# Fitting a minibinder to general stress protein 26

The target is general stress protein 26 from Flavobacteriaceae, possibly a single domain of it.

Target sequence: MSTQNKYNEEAKKKIKELTEEIETSMMVTALDKTPLNAVPMTQKKIDMHGDIWFLSSGDSDHNKNIIQSSKTQLLYSKPSSKKFISIYGEAEIVVEQSILEELYTSVSDNWFNGTDDPNLTAIKFSPKEAYYWDTKSNKIVSLFKMGVGAVTGSNPDIGEKGKLNV

Starting binder: NEKIIKILRKIQKPLRKEIKILKRIVRKSKKPTKLTKKIIKIIRRLVLLYRQIEAIIIKLLKQ

Predicted structure:
Amino acid sequence: MSTQNKYNEEAKKKIKELTEEIETSMMVTALDKTPLNAVPMTQKKIDMHGDIWFLSSGDSDHNKNIIQSSKTQLLYSKPSSKKFISIYGEAEIVVEQSILEELYTSVSDNWFNGTDDPNLTAIKFSPKEAYYWDTKSNKIVSLFKMGVGAVTGSNPDIGEKGKLNV
Amino acid sequence: NEKIIKILRKIQKPLRKEIKILKRIVRKSKKPTKLTKKIIKIIRRLVLLYRQIEAIIIKLLKQ
């Protein structure tokens, strides 16, 4: 797997590509404590600044952690396509009604009682640095190479990984 | 800031309870009425107040 570092706009483009394909991350907060607080979080959107947005419960431990320390790690993993990205950045809790209404969808009803649920908050995550693993493929041959090479590390010509500086 | 945050949370508790009660009343109504539309406006106002207090608490916790 080749190493390819990306900077600024290329980094934002790669983050957007991988996170939109995977959608759900493990969000890790309180990075200076053990065991790590890690919870599954499905993103709602990525805005024009490259910030990743989530809906979150106001009484959650991870919201409390973010308020105390903004340092946050997102871990996205899609083993079926051999795509992974680890994103370091800063998170912020947002409670502005207009933003909550923009992010809220019918799927959100599974977790919240509408946009007038006082427990509804948003998390704005601003990437700073990321590392990724992405298997590039051509048609049928690349699926075979991706599966065998990525698992064994024997196929250097179809995958890439690298650091993303934002 | 602990004293102020504790007071603000004490104000939020009855707001959250009232929002829950009013939302339940609206949910049990099968169709919009003049009364349910008025209740929905009250819910929205209470939620905005709750969020304004929450924003203040968040700011104080960061200090």

The site spans target helices, strands and loops, including I67, I93, Q97 and the stretch from T115 to L120. The 63-residue binder has two helices joined by a loop. Substituted residues are always the binder's, and their contact partners the target's. Every structure and binding outcome here is computed, not measured.

## Design 1

Problem: On helix 2, R51 hydrogen-bonds to Q97 and the backbone of T115, D117 and L120, and rests against L100. I58 touches I67 and I93, L61 touches I67, and L48 has no steady partner. Could L48H, R51S, I58E and L61F weaken the interaction?

Solution: Yes, predicted binding falls sharply, and no reliable pose emerges. Serine is probably too short for arginine's hydrogen bonds, while glutamate puts charge against nonpolar residues.

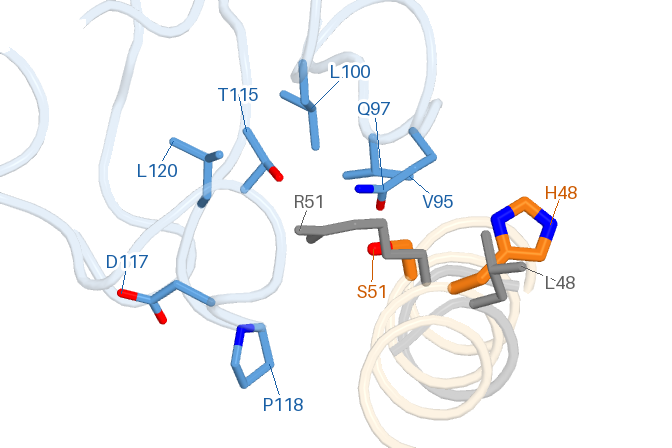
R51S and L48H near target Q97, L100 and D117, with old side chains gray, new ones orange and target residues blue. The close-ups each come from a single predicted structure, whose polar contacts are dashed; the text goes by what most predictions agree on, which may be fewer bonds.

## Design 2

Problem: On helix 2, V47 meets D116, Y50 meets P118, and A55 grazes V95. Explain whether the V47Y, Y50W, A55E variant gains or loses affinity compared with the running best.

Solution: It loses much of its predicted affinity, and its placement is uncertain. Three larger side chains may crowd the interface.

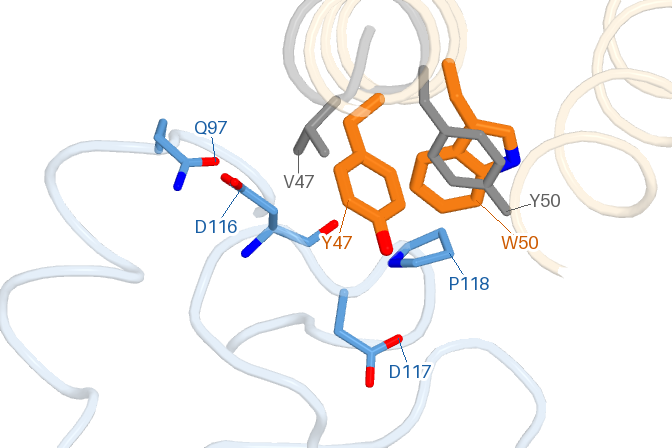
V47Y and Y50W beside target D116 and P118.

## Design 3

Problem: On helix 1, I19 touches P118, while K23 salt-bridges D116 and hydrogen-bonds to N113's backbone. On helix 2, R51 holds its hydrogen bonds and E54 brushes V95. With I19L, K23Y, R51A and E54D, is binding tightened or loosened?

Solution: Loosened, by the look of the model. The binder docks differently: Y23 reaches P118 and N119, A51 meets I67, and L19 and D54 lack steady partners. Removing two positive side chains may undo the original anchoring.

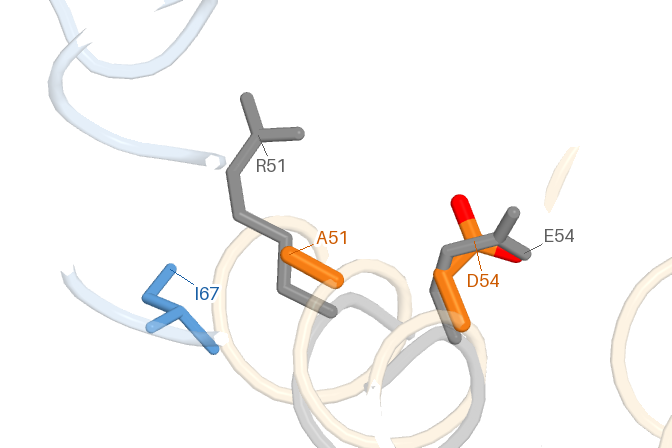
R51A and E54D with target I67, the old binder overlaid on the variant's pose.

## Design 4

Problem: K23 pairs with D116, R51 bonds to Q97 and the target backbone, and L48 has no regular contact. Do K23H, L48S and R51Y bring about stronger binding than that of the running best?

Solution: No, modelled binding weakens greatly, with no dependable pose. Mostly neutral histidine is probably a poor partner for aspartate, and tyrosine cannot donate several hydrogen bonds as arginine does.

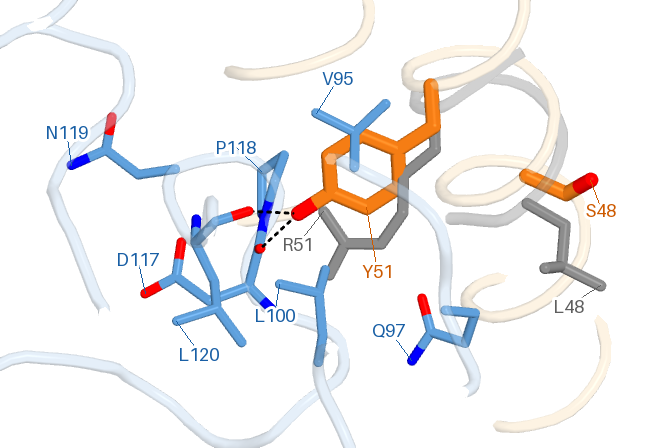
R51Y and L48S near target Q97, L100 and D117.

## Design 5

Problem: K23 and R51 supply polar bonds, Y50 lies against P118, and A55 skims V95. Could K23S, Y50W, R51H and A55M weaken the interaction?

Solution: Yes, it likely weakens severely, and the model cannot settle on a pose. Added nonpolar bulk apparently fails to replace two long hydrogen-bond donors.

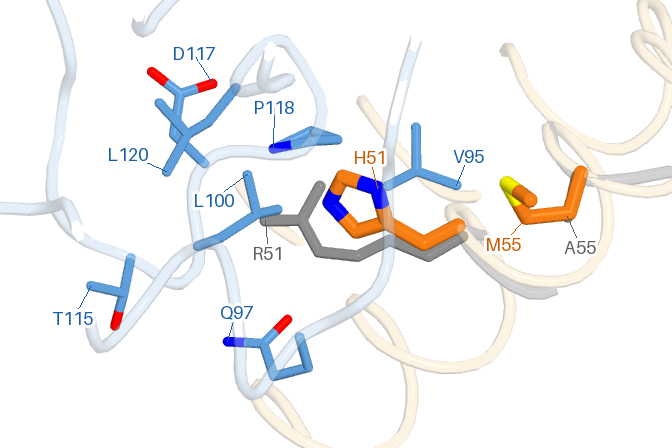
R51H and A55M near target V95, Q97 and L100.

## Design 6

Problem: On helix 2, I43 and V47 both lean on D116, while L48 has no steady partner. Explain whether the I43V, V47Y, L48K variant gains or loses affinity.

Solution: Predicted affinity drops steeply, without a trustworthy pose. Tyrosine may be too large at position 47, although neither design containing it isolates that substitution.

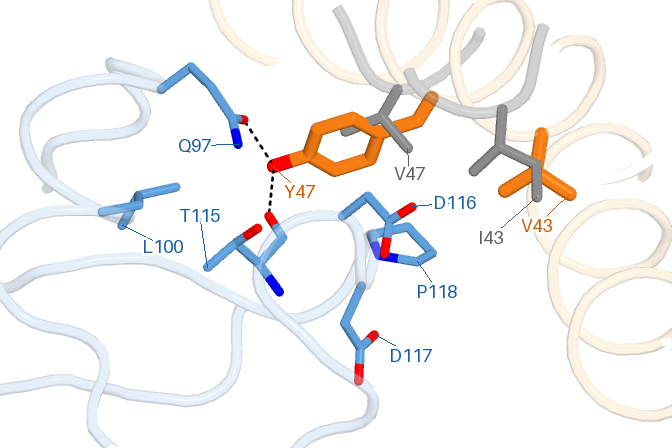
V47Y and I43V beside target D116 and P118.

## Design 7

Problem: I43 and V47 sit against D116, and E54 lightly touches V95. With I43T, V47I and E54D, is binding tightened or loosened?

Solution: Greatly loosened, the model suggests. T43 only grazes D116, but I47 adds P118, and D54 brushes V95 and P118. Binder R44 gains a salt bridge to E101, and R51 reaches V95 and P118's backbone. These contacts do not explain the loss.

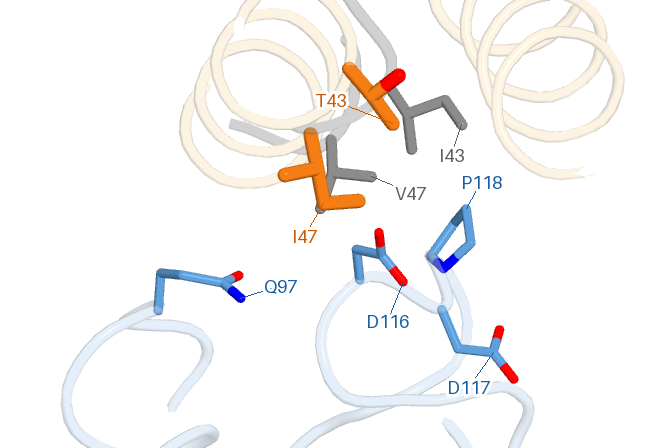
V47I and I43T beside target D116 and P118.

## Design 8

Problem: Along helix 2, Y50 covers P118, E54 skims V95, and I58 meets I67 and I93. Do Y50Q, E54A and I58L bring about stronger binding?

Solution: No, predicted binding is far weaker and the pose is unresolved. Aromatic rings stack well on proline, so losing tyrosine may contribute.

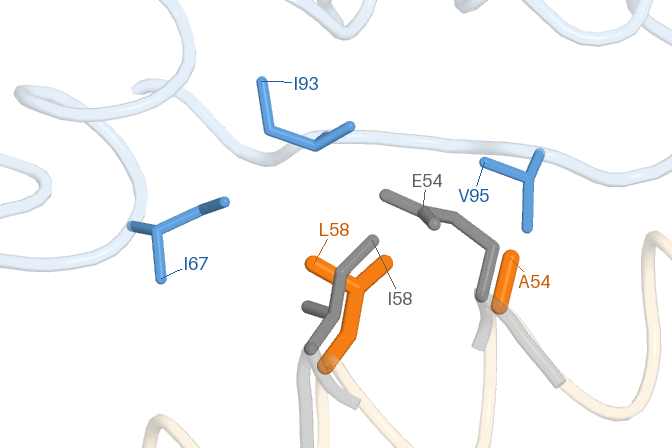
I58L and E54A near target I67, I93 and V95.

## Design 9

Problem: K23 bridges to D116, R51 bonds to Q97 and the target backbone, E54 grazes V95, and L48 lacks a partner. Could K23R, L48Q, R51Q and E54D weaken the interaction?

Solution: Yes, a large loss is expected, with no clear placement. Position 23 stays positive, but glutamine at 51 is shorter and uncharged, perhaps leaving backbone carbonyls out of reach.

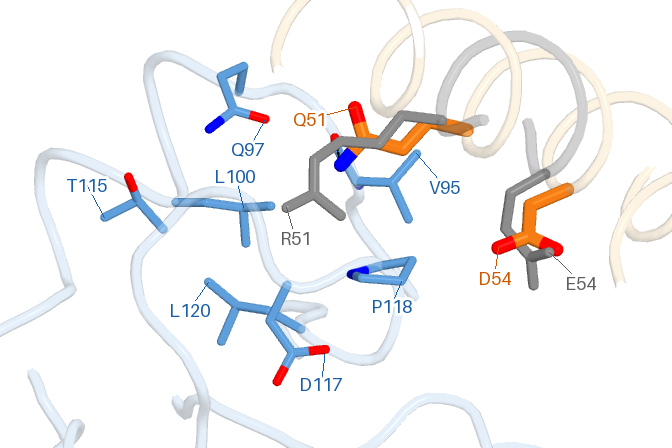
R51Q and E54D near target V95, Q97 and D117.

## Design 10

Problem: I43 touches D116, A55 brushes V95, and I58 nestles against I67 and I93. Explain whether the I43R, A55F, I58A variant gains or loses affinity.

Solution: It loses heavily in predicted affinity and finds no convincing pose. Alanine may leave a gap at the nonpolar patch, while phenylalanine may crowd V95.

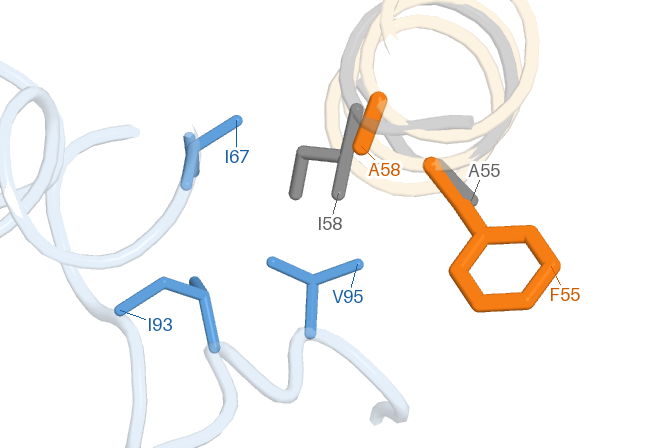
I58A and A55F near target I67, I93 and V95.

## Design 11

Problem: I19 rests on P118, I58 on I67 and I93, and L48 on nothing consistently. With I19Y, L48S and I58M, is binding tightened or loosened?

Solution: Loosened, according to the prediction. Y19 adds D117, M58 trades I67 for V95, and S48 stays free. Binder R16, R27 and V47 gain D59, N113 and P118 respectively, while K23 stops nestling against D116. The lost packing may outweigh these gains.

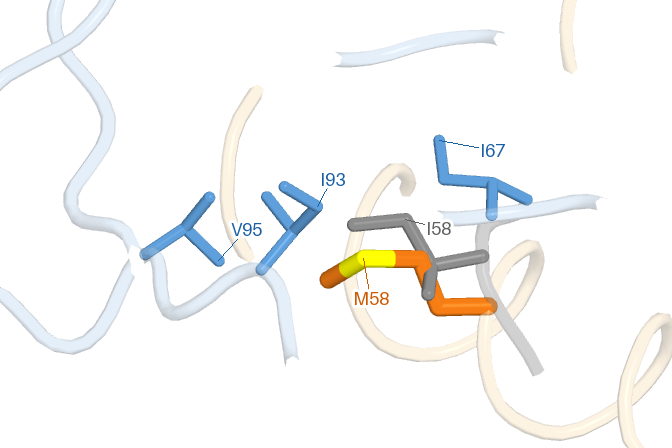
I58M with target I67, I93 and V95.

## Design 12

Problem: R16 on helix 1 and Y50 on helix 2 both touch P118, I43 meets D116, and L48 is unpartnered. Do R16E, I43N, L48A and Y50E bring about stronger binding?

Solution: No, computed binding weakens drastically, leaving the pose uncertain. Two new glutamates may be repelled by this aspartate-rich surface.

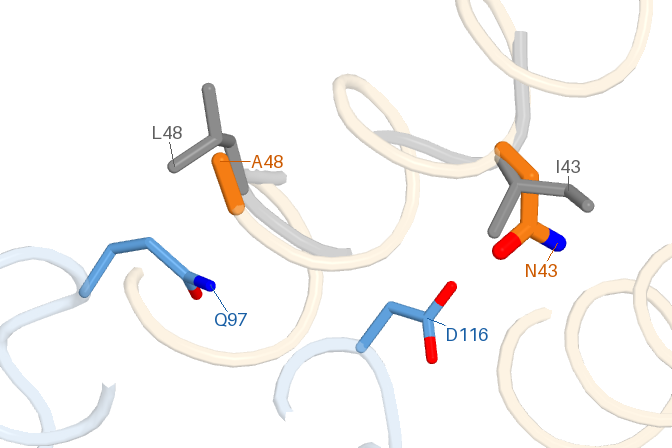
I43N and L48A near target Q97 and D116.

## Design 13

Problem: R9 on helix 1 and I42 on helix 2 make no steady contact, while E54 just reaches V95. Could R9Q, I42T and E54Q weaken the interaction?

Solution: Unlikely; they are predicted to strengthen it, and all three enter the running best. Q54 settles against V95, binder R16 gains a salt bridge to D59, and Q9 and T42 remain free. Neutral glutamine may sit more comfortably beside valine than glutamate does, though its effect is not isolated.

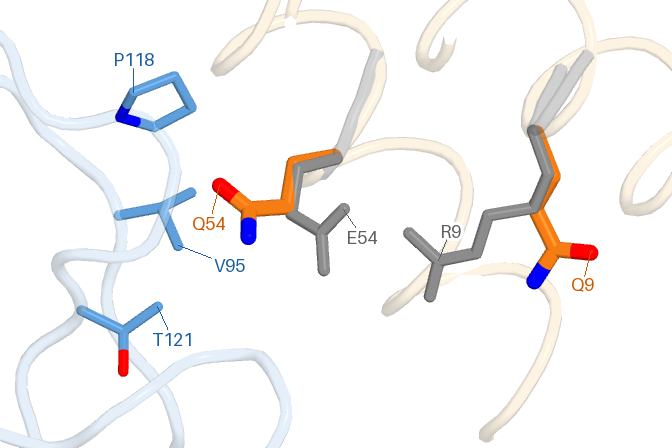
E54Q and R9Q, with target V95, P118 and T121.

## Design 14

Problem: In the new running best, R16 contacts D59, P118 and N119, R44 on helix 2 salt-bridges E101, and R51 keeps its hydrogen bonds. Explain whether the R16K, R44K, R51F variant gains or loses affinity.

Solution: Modelled affinity falls a long way, and the pose changes. K16 disengages, F51 moves to K64 and I67, and K44 takes over Q97, L100 and T115's backbone. That swap suggests this pocket attracts a positive hydrogen-bond donor.

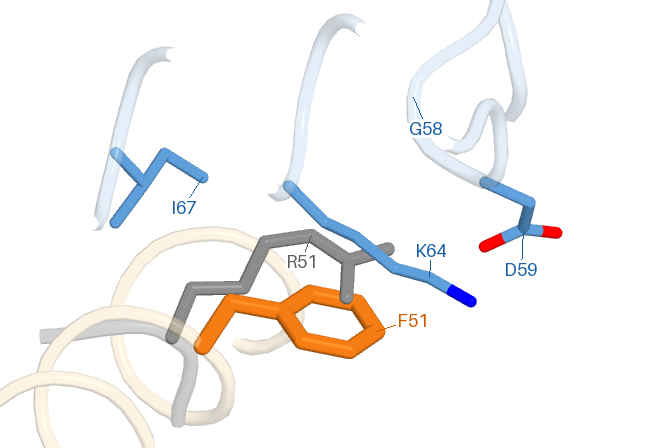
R51F near target K64 and I67, the old binder overlaid on the variant's pose.

## Design 15

Problem: I43 touches D116, R51 bonds to Q97 and the target backbone, I58 meets I67 and I93, and L61 meets I67. With I43L, R51K, I58L and L61M, is binding tightened or loosened?

Solution: Markedly loosened in the prediction, with no secure pose. Every substitution preserves its chemical class, so shape may matter: lysine's single amine cannot span partners as arginine's forked tip does.

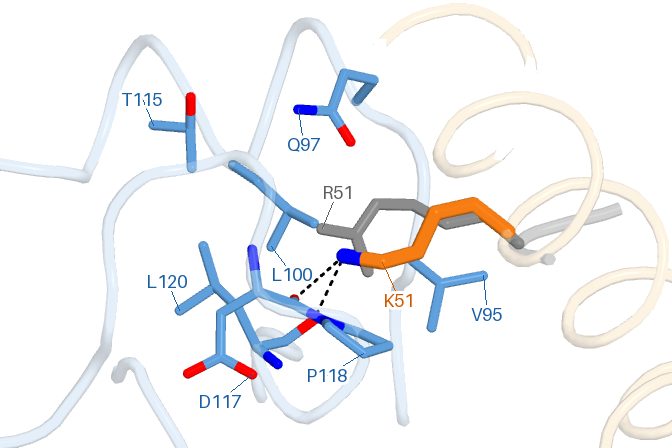
R51K near target Q97, T115, D117 and L120.

## Design 16

Problem: I7, P14 and K28 on helix 1, and K37 on helix 2, have no steady target partners. Do I7E, P14G, K28A and K37E bring about stronger binding?

Solution: Yes, stronger binding is predicted, and all four join the running best. None makes steady contact itself. Binder V26 gains W111, and K23 gains F112 and D116's backbone, giving up its salt bridge and N113 bond. R16 leaves P118. The effect is presumably indirect, perhaps through removing a helix-kinking proline or reducing repulsion among the binder's positive charges.

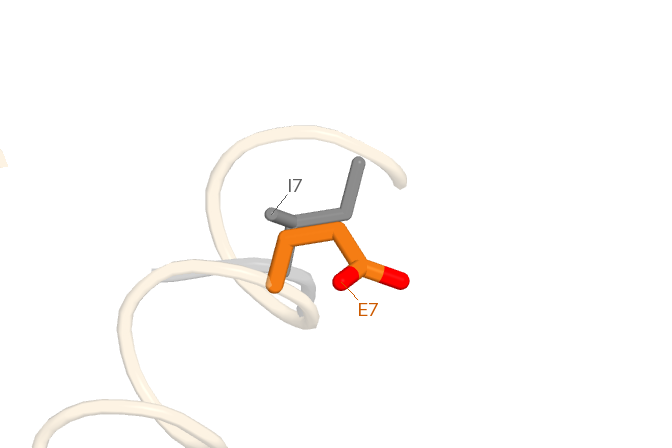
I7E, with no target residue close enough to draw.

## Design 17

Problem: R16 bonds to D59 and N119, loop residue P32 touches W111, R44 now salt-bridges D116, and R51 bonds to Q97 and the backbone of T115 and D117. Could R16I, P32L, R44I and R51K weaken the interaction?

Solution: Yes, it likely weakens greatly, and the binder repositions. I16 meets L164, L32 brushes K33 and Q68, and I44 meets K64. K51 bonds to the backbone of D117 and L120 but misses Q97. Losing two salt bridges plausibly contributes.

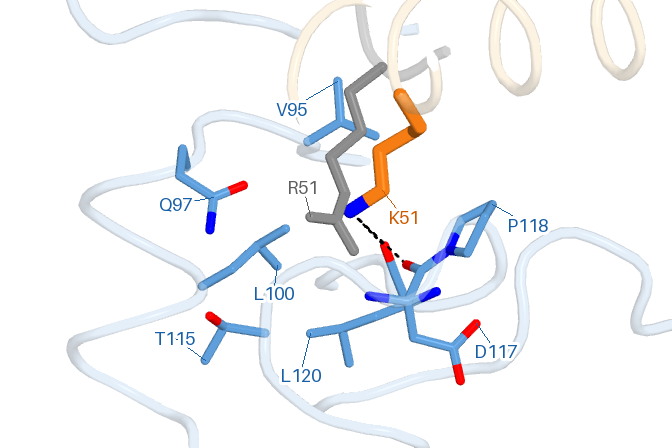
R51K near target Q97, D117 and L120.

## Design 18

Problem: R27 on helix 1 salt-bridges D109 and lies against W111 and F112. Loop residue S29 touches W111, and R44 pairs with D116. Explain whether the R27E, S29D, R44G variant gains or loses affinity.

Solution: It suffers a large predicted loss. E27 keeps only F112, D29 grazes W111, and G44 disengages. Binder V47 loses P118, though K23 regains its D116 salt bridge and R51 adds contacts. Trading two arginines for added negative charge probably suits this acidic surface poorly.

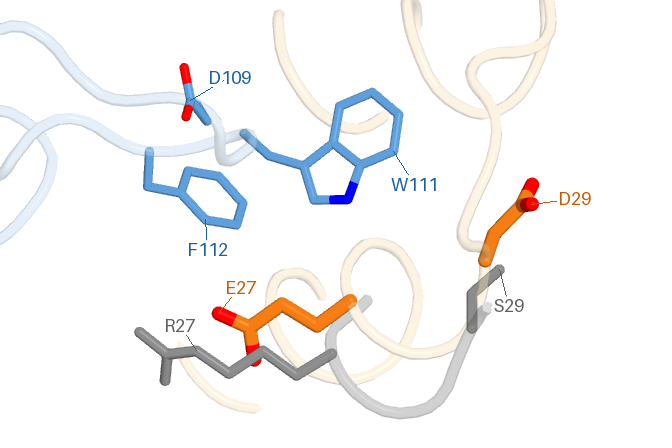
R27E and S29D near target D109, W111 and F112.

## What this target wants

The overall best is design 16, carrying I7E, R9Q, P14G, K28A, K37E, I42T and E54Q. Its modelled interface is confident, and its predicted binding is far better than the starting binder's.

Final binder: NEKIIKELQKIQKGLRKEIKILKRIVRASKKPTKLTEKIIKTIRRLVLLYRQIQAIIIKLLKQ

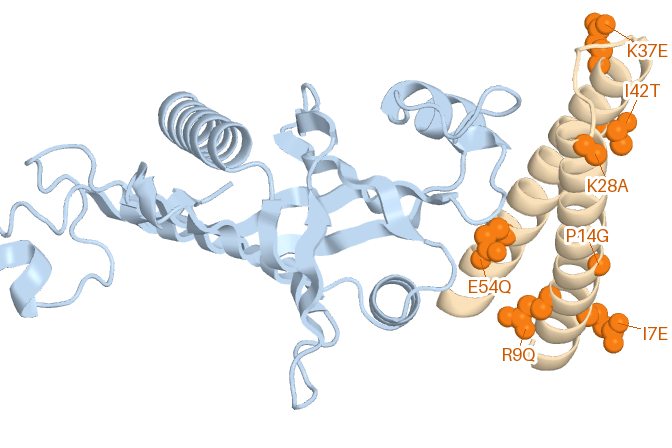
The final complex, target pale blue and binder pale orange, with side chains that differ from the start as orange spheres.

The predictions favor arginine at binder position 51, bonding to target Q97 and the backbone of T115 and D117. Every design replacing it fares worse, though always alongside other substitutions. They also favor binder R16, R27 and R44 opposite target D59, D109 and D116, with neutral Q54 against V95.

Nonpolar packing completes the modelled interface. Binder V26, P32, I40 and I43 gather around target W111 and F112. Binder I19, V47 and Y50 cover P118, while I58 and L61 meet I93 and I67.

The predictions discourage acidic residues facing the target's aspartates, bulky rings at binder position 47, and wholesale replacement of established contacts, even with similar side chains. They favor keeping those contacts while adjusting positions at the edge of the interface or away from it.